Student: What is the target?

Tutor: A YlxR family protein from Mesomycoplasma, possibly just one domain. The site is largely helical, mixing charged and hydrophobic side chains.

Student: Here is the target: MNLNYNRKCIVCQQVLHVTKLLRFVYKNKQVSIDDLSQNSKISGRGAYVCKQEDQIALLFKKRLLNRSFKTKINSEIYEQLLVEVEKNGQKRTP

And the starting nanobody, numbered sequentially: QVQLQESGGGLVQAGGSLRLSCAASGTISPNAFLGWYRQAPGKEREFVAAILGDDVTAYADSVKGRFTISRDNAKNTVYLQMNSLKPEDTAVYYCAVGRFLVGLGGGETYWGQGTQVTVSS

Here is the predicted structure of the unmutated complex.
Amino acid sequence: MNLNYNRKCIVCQQVLHVTKLLRFVYKNKQVSIDDLSQNSKISGRGAYVCKQEDQIALLFKKRLLNRSFKTKINSEIYEQLLVEVEKNGQKRTP
Amino acid sequence: QVQLQESGGGLVQAGGSLRLSCAASGTISPNAFLGWYRQAPGKEREFVAAILGDDVTAYADSVKGRFTISRDNAKNTVYLQMNSLKPEDTAVYYCAVGRFLVGLGGGETYWGQGTQVTVSS
Repeated sequence: MNLNYNRKCIVCQQVLHVTKLLRFVYKNKQVSIDDLSQNSKISGRGAYVCKQEDQIALLFKKRLLNRSFKTKINSEIYEQLLVEVEKNGQKRTP
Repeated sequence: QVQLQESGGGLVQAGGSLRLSCAASGTISPNAFLGWYRQAPGKEREFVAAILGDDVTAYADSVKGRFTISRDNAKNTVYLQMNSLKPEDTAVYYCAVGRFLVGLGGGETYWGQGTQVTVSS
């Protein structure tokens, strides 16, 4: 997939190049984080947030994915996403 | 630049409780991730608990319902209340401060030196 496109951040509402954004993907009633640095893009509806600590924190504090995905995302899913952000900071060996 | 100092570890019998503290020096963003990790001998360091701001928390499955993370912003300190301790909880516990983006390819995580927790039967 070519990463030469722009998307709107759901926190600050600015339109930015996708390389400045983190993508959350909704598919099959699950939410995952898409690292767009890979050759392929995770299939599903995307919500984009600036790669900035305060905006990512606001997403979790206000549970902004509910509005973006037009569905009630359970608090357990938000907890799992926060853990995933933390685990990816630990250099895991596949 | 942040320095972290853990305290409160020690030897405790199974079923007992301990409260770990992590005092931070320097400026920490109110939106910074704060967390606890642990490492048993011969094992990889594993996630235990995290807190974002004052009230958004996450726990590893192995500690849910037994451990509670909390934060005192006035004292610049993070706590881990550990109840119903098991021998499997024996490890060196580390405090960490990082950015959300560390897990997604950005920023740095600052670590404390660790405090030993030993749970005997």

Tutor: Every structure here, and every verdict on binding, is computed rather than measured.

Student: Would L52Y loosen the binder's grip?

Tutor: Yes, it is predicted to. L52, in CDR2, rests against target A57. Tyrosine yields no reliable pose, perhaps because its ring is too bulky.

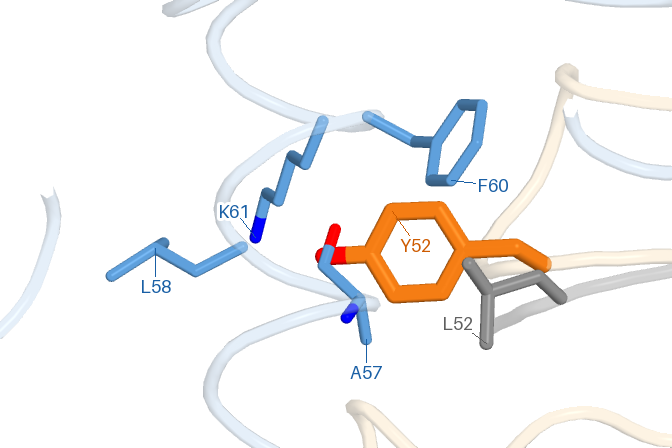
L52Y near target A57, F60 and K61, with the old side chain gray, the new orange and the target blue. Each close-up shows one of several predicted models, with close polar atoms joined by dashes; the text counts only contacts that most of the models share.

Student: Would L52F/L104Q make the binder better?

Tutor: Probably not; it is predicted to be worse, with no trustworthy pose. L104, in CDR3, has no stable contact to lose, so I suspect the ring at 52, though the changes aren't separated.

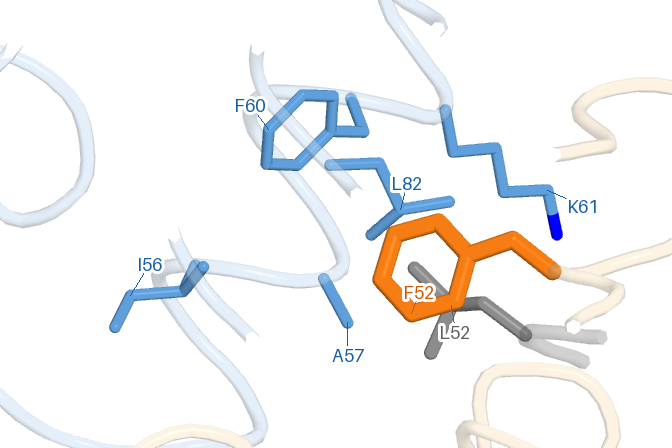
L52F near target A57, F60 and K61.

Student: I only have budget for mutants that improve binding. Does A32V qualify?

Tutor: It doesn't; predicted binding is about flat. Valine turns CDR1's glancing touch on target E53 into packing, and binder R99 gains hydrogen bonds. But binder N31 and V56 lose some packing, possibly cancelling the benefit.

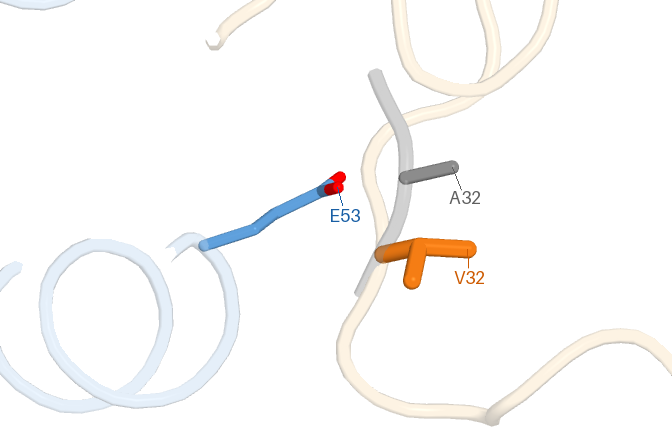
A32V beside target E53.

Student: Would S29Y cost it grip?

Tutor: Yes, the predicted grip loosens. S29, in CDR1, has no lasting target contact and tyrosine gives no dependable pose, so contacts don't explain this.

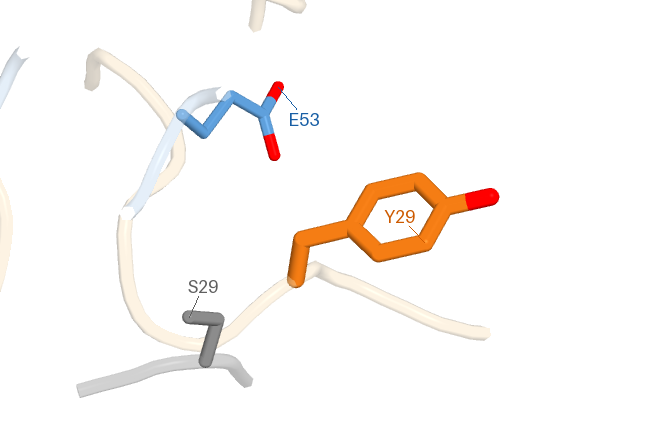
S29Y near target E53.

Student: Would A58G/F100W be an improvement?

Tutor: Probably, yes; predicted binding rises, and this becomes the working design. In CDR3, F100 lies against target I56 and V85, while the larger tryptophan packs on Q52 and E53. In CDR2, glycine reduces packing on target L82 to a graze, and binder K64 loses its salt bridge to target E79. Neither change can be credited alone.

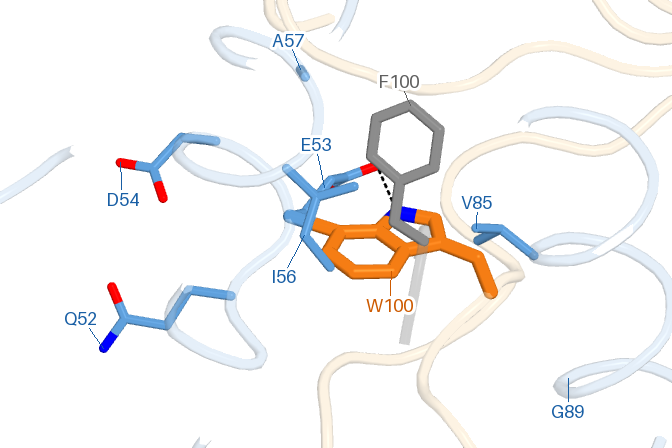
F100W among target Q52, E53, I56 and V85.

Student: Does P30D earn a place in my budget?

Tutor: No; computed binding barely moves. This CDR1 position hydrogen-bonds to target K61 through its backbone, which either residue can do.

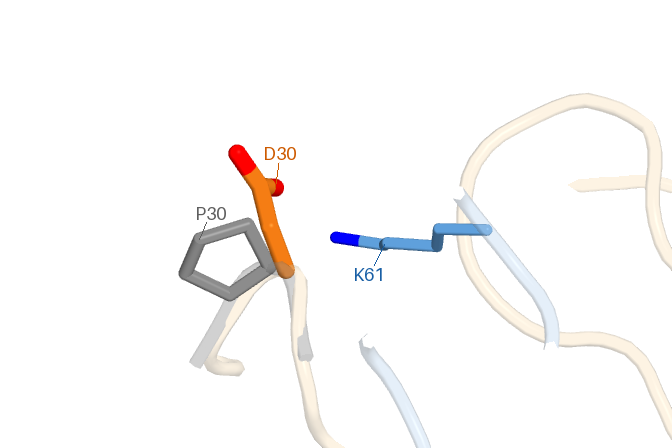
P30D beside target K61.

Student: Would A32T/Y59H weaken its hold?

Tutor: No, the modelled hold stays about the same. Threonine packs against target E53, as valine does, without evident benefit. In CDR2, histidine merely brushes target V83, like the tyrosine.

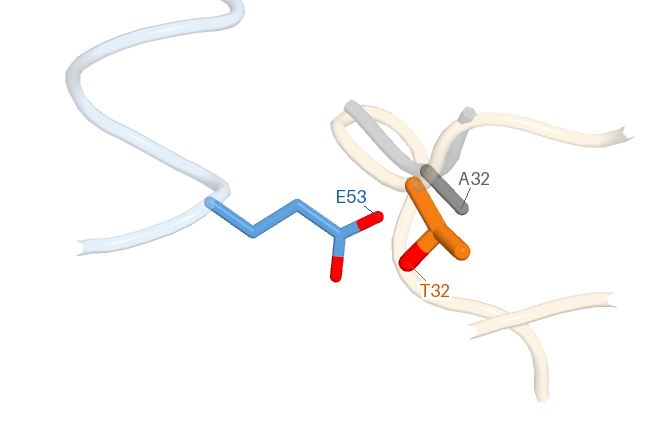
A32T beside target E53.

Student: Would N31Q make it better?

Tutor: Probably not; the prediction is worse. N31, in CDR1, nestles against target D54 and A57 and hydrogen-bonds to K61. Glutamine keeps the amide but gives no reliable pose, suggesting that length matters.

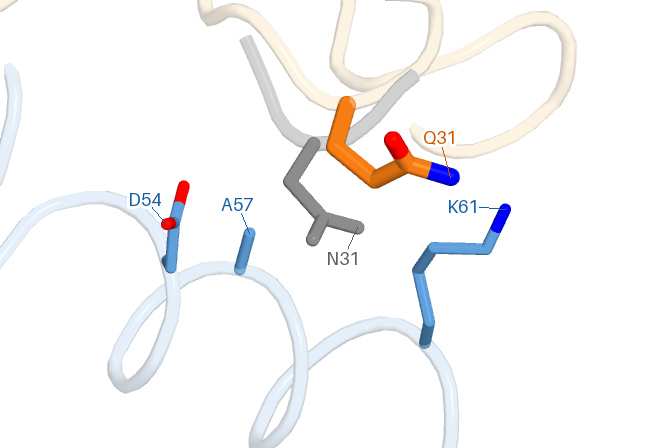
N31Q near target D54, A57 and K61.

Student: Is V56S worth paying for?

Tutor: No; predicted binding falls sharply. In the working design, V56 of CDR2 leans on target F60. Small, polar serine leaves no credible pose, probably because that ring needs a hydrophobic partner.

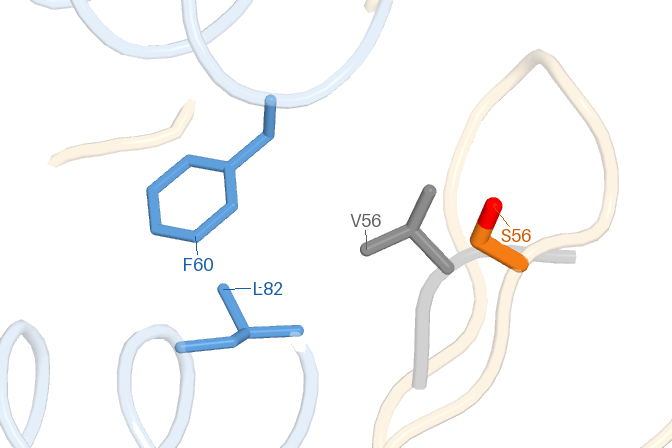
V56S near target F60 and L82.

Student: Would N31Y/L52W lose grip?

Tutor: Yes, a great deal is predicted to go, and no dependable pose emerges. Large rings replace both N31, with its bond to target K61, and L52, now against target A57, F60 and K61. Crowding at either position could be responsible.

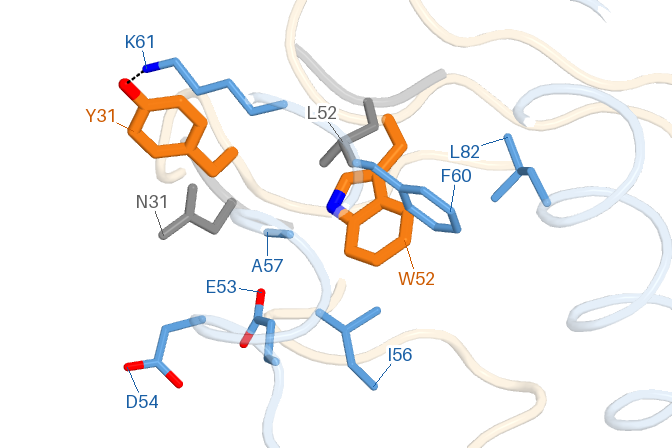
N31Y/L52W near target D54, A57, F60 and K61.

Student: Would G98T improve the binder?

Tutor: Probably, yes; it is predicted to bind better and becomes the working design. G98, in CDR3, only skims target E53. Threonine hydrogen-bonds to target E86 and packs on G89, plausibly because it offers both a hydroxyl and a methyl. The pose also shifts, with binder N31 gaining contacts and P30 and F33 losing some.

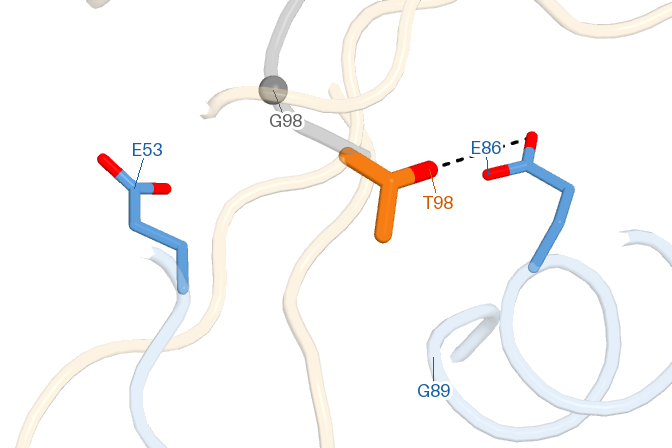
G98T near target E53, E86 and G89.

Student: Does G105Q qualify for my budget?

Tutor: It doesn't; expected binding is about level. This CDR3 position keeps its backbone hydrogen bond to target K51. Binder G107 gains one to target G89, without apparent reward.

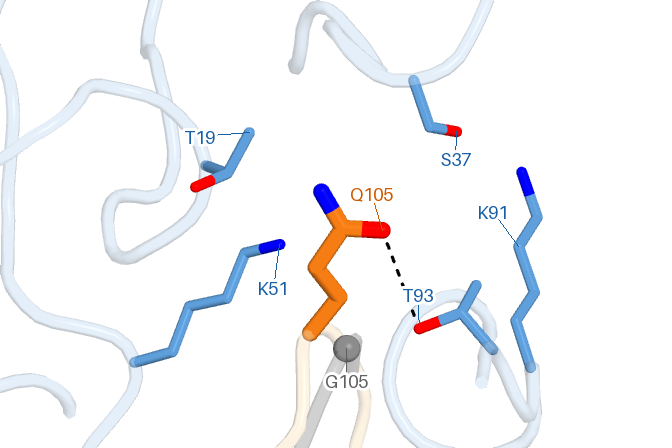
G105Q near target K51, K91 and T93.

Student: Would G58N loosen the grip?

Tutor: Yes, greatly, by the prediction. Binder G58 just grazes target E79, L82 and V83. Asparagine gives no trustworthy pose; a polar amide may fit poorly so close to that hydrophobic pair.

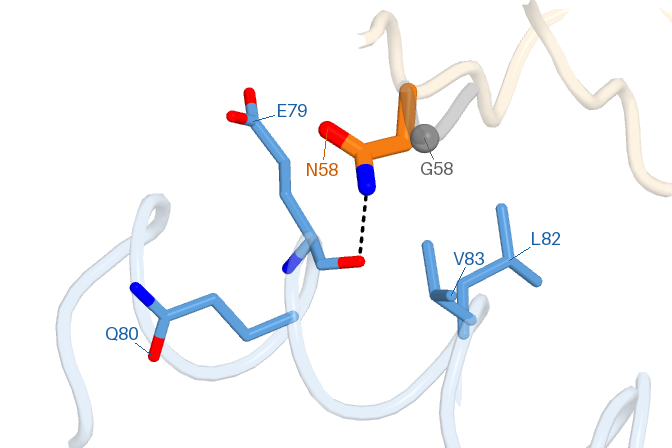
G58N near target E79, L82 and V83.

Student: Would T57S/G58V make it better?

Tutor: Probably not; it is modelled as worse. Serine, like threonine, hardly touches the target. Valine packs on target E79 and V83, but the binder's framework residues Y37 and F47 lose packing on target Q90, E86 and K87. Added bulk at 58 may nudge the framework away.

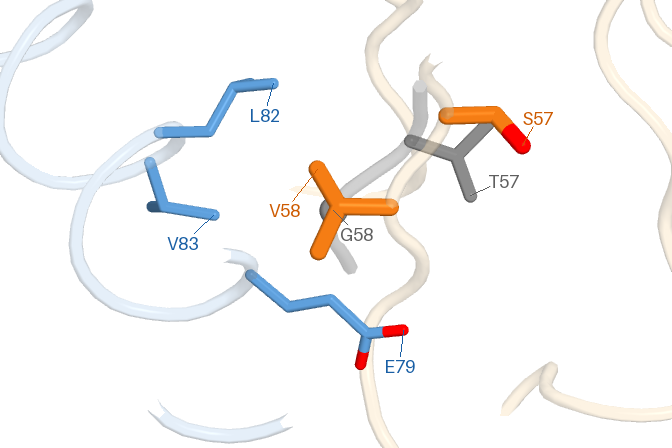
T57S/G58V near target E79, L82 and V83.

Student: Should my budget cover E108Y?

Tutor: Yes; predicted binding goes up, making this the working design. E108, in CDR3, has a salt bridge to target R92 and a backbone bond to G89. Tyrosine gives these up and lies against target P94, while binder L104's backbone bonds to R92. Aromatic rings pack well on proline, which may outweigh the losses.

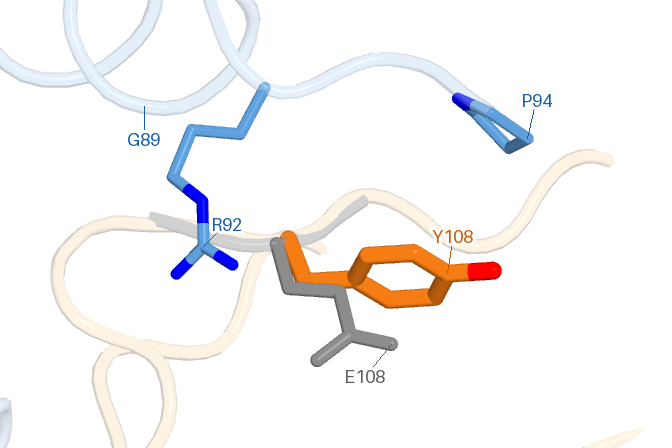
E108Y near target G89, R92 and P94.

Student: Would V56L/V102I weaken the hold?

Tutor: No, the predicted hold tightens, and both changes join the working design. Leucine keeps target F60 and trades L82 for K61. In CDR3, V102 scarcely reaches target Q52, whereas isoleucine packs on C50 and Q52 and makes backbone hydrogen bonds to K51 and Q52. Slightly larger hydrophobic groups may fit better, though their shares are unknown.

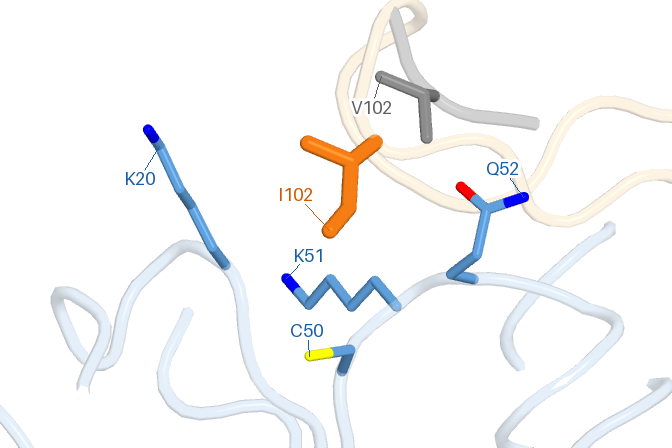
V102I near target C50, K51 and Q52.

Student: Would G105I be an improvement?

Tutor: Probably not; computed binding drops. Its backbone bond switches from target R92, the current partner, to K51, and binder I102 loses both backbone bonds. Since glutamine is tolerated in an earlier design, isoleucine's branching may be what disturbs the loop.

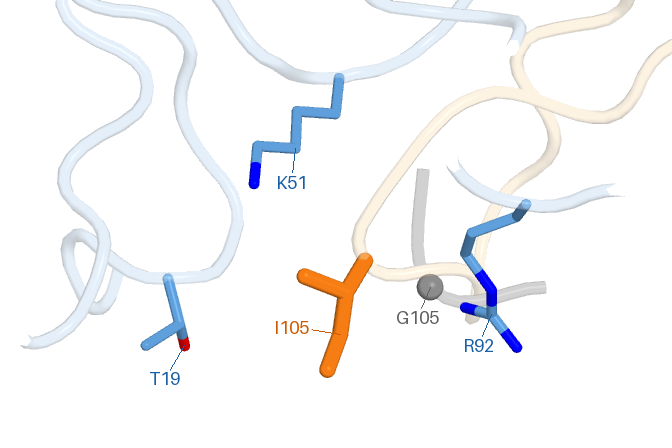
G105I near target K51 and R92.

Student: Does L56I/W100Q merit the expense?

Tutor: No; predicted binding goes down. Isoleucine keeps target F60 and K61 and adds L82. W100 by now spans target L22, K51, Q52, E53, I56, V85, N88 and G89. Glutamine retains the backbone bonds to E53 and bonds to V85, but packs only on those two, and binder I102's backbone bonds vanish. Losing the ring is the likelier cause, though it isn't isolated.

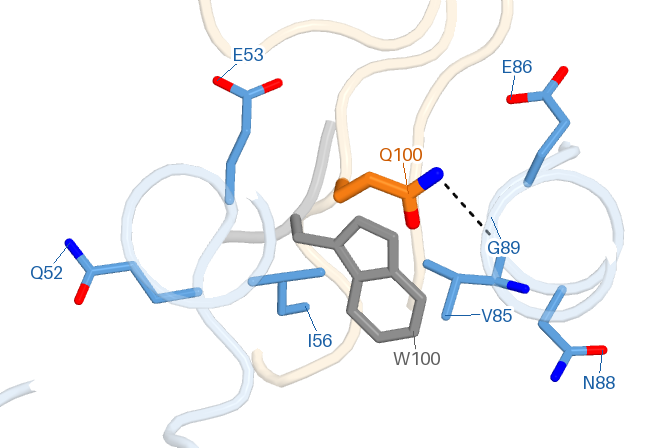
W100Q among target Q52, E53, I56 and V85.

Student: Which design is best overall?

Tutor: The one carrying V56L/A58G/G98T/F100W/V102I/E108Y, predicted to bind far better than the start, with a confidently modelled interface: QVQLQESGGGLVQAGGSLRLSCAASGTISPNAFLGWYRQAPGKEREFVAAILGDDLTGYADSVKGRFTISRDNAKNTVYLQMNSLKPEDTAVYYCAVTRWLIGLGGGYTYWGQGTQVTVSS

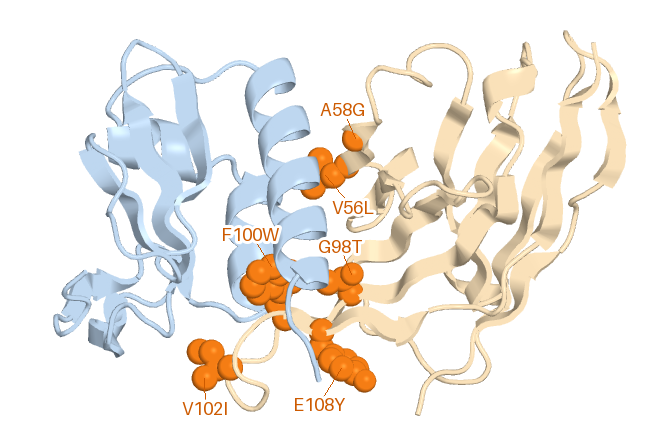
The final complex, target pale blue and binder pale orange, with changed side chains as orange spheres.

Student: So what does this target want?

Tutor: The predictions favor a CDR3 with tryptophan at 100 spread between target E53 and V85, threonine at 98 bonding to E86, isoleucine at 102 beside C50 and Q52, and tyrosine at 108 on P94. Elsewhere they favor asparagine at binder 31 for target K61, and aliphatic side chains at 52 and 56 against target F60. Binder F33, Y37 and F47 cover the helix around target E86, though they go untested.

They count against aromatic rings at binder 29 and 52, longer residues at 31, serine at 56, asparagine and probably valine at 58, and isoleucine at 105. Extra packing at 32 brings no predicted gain.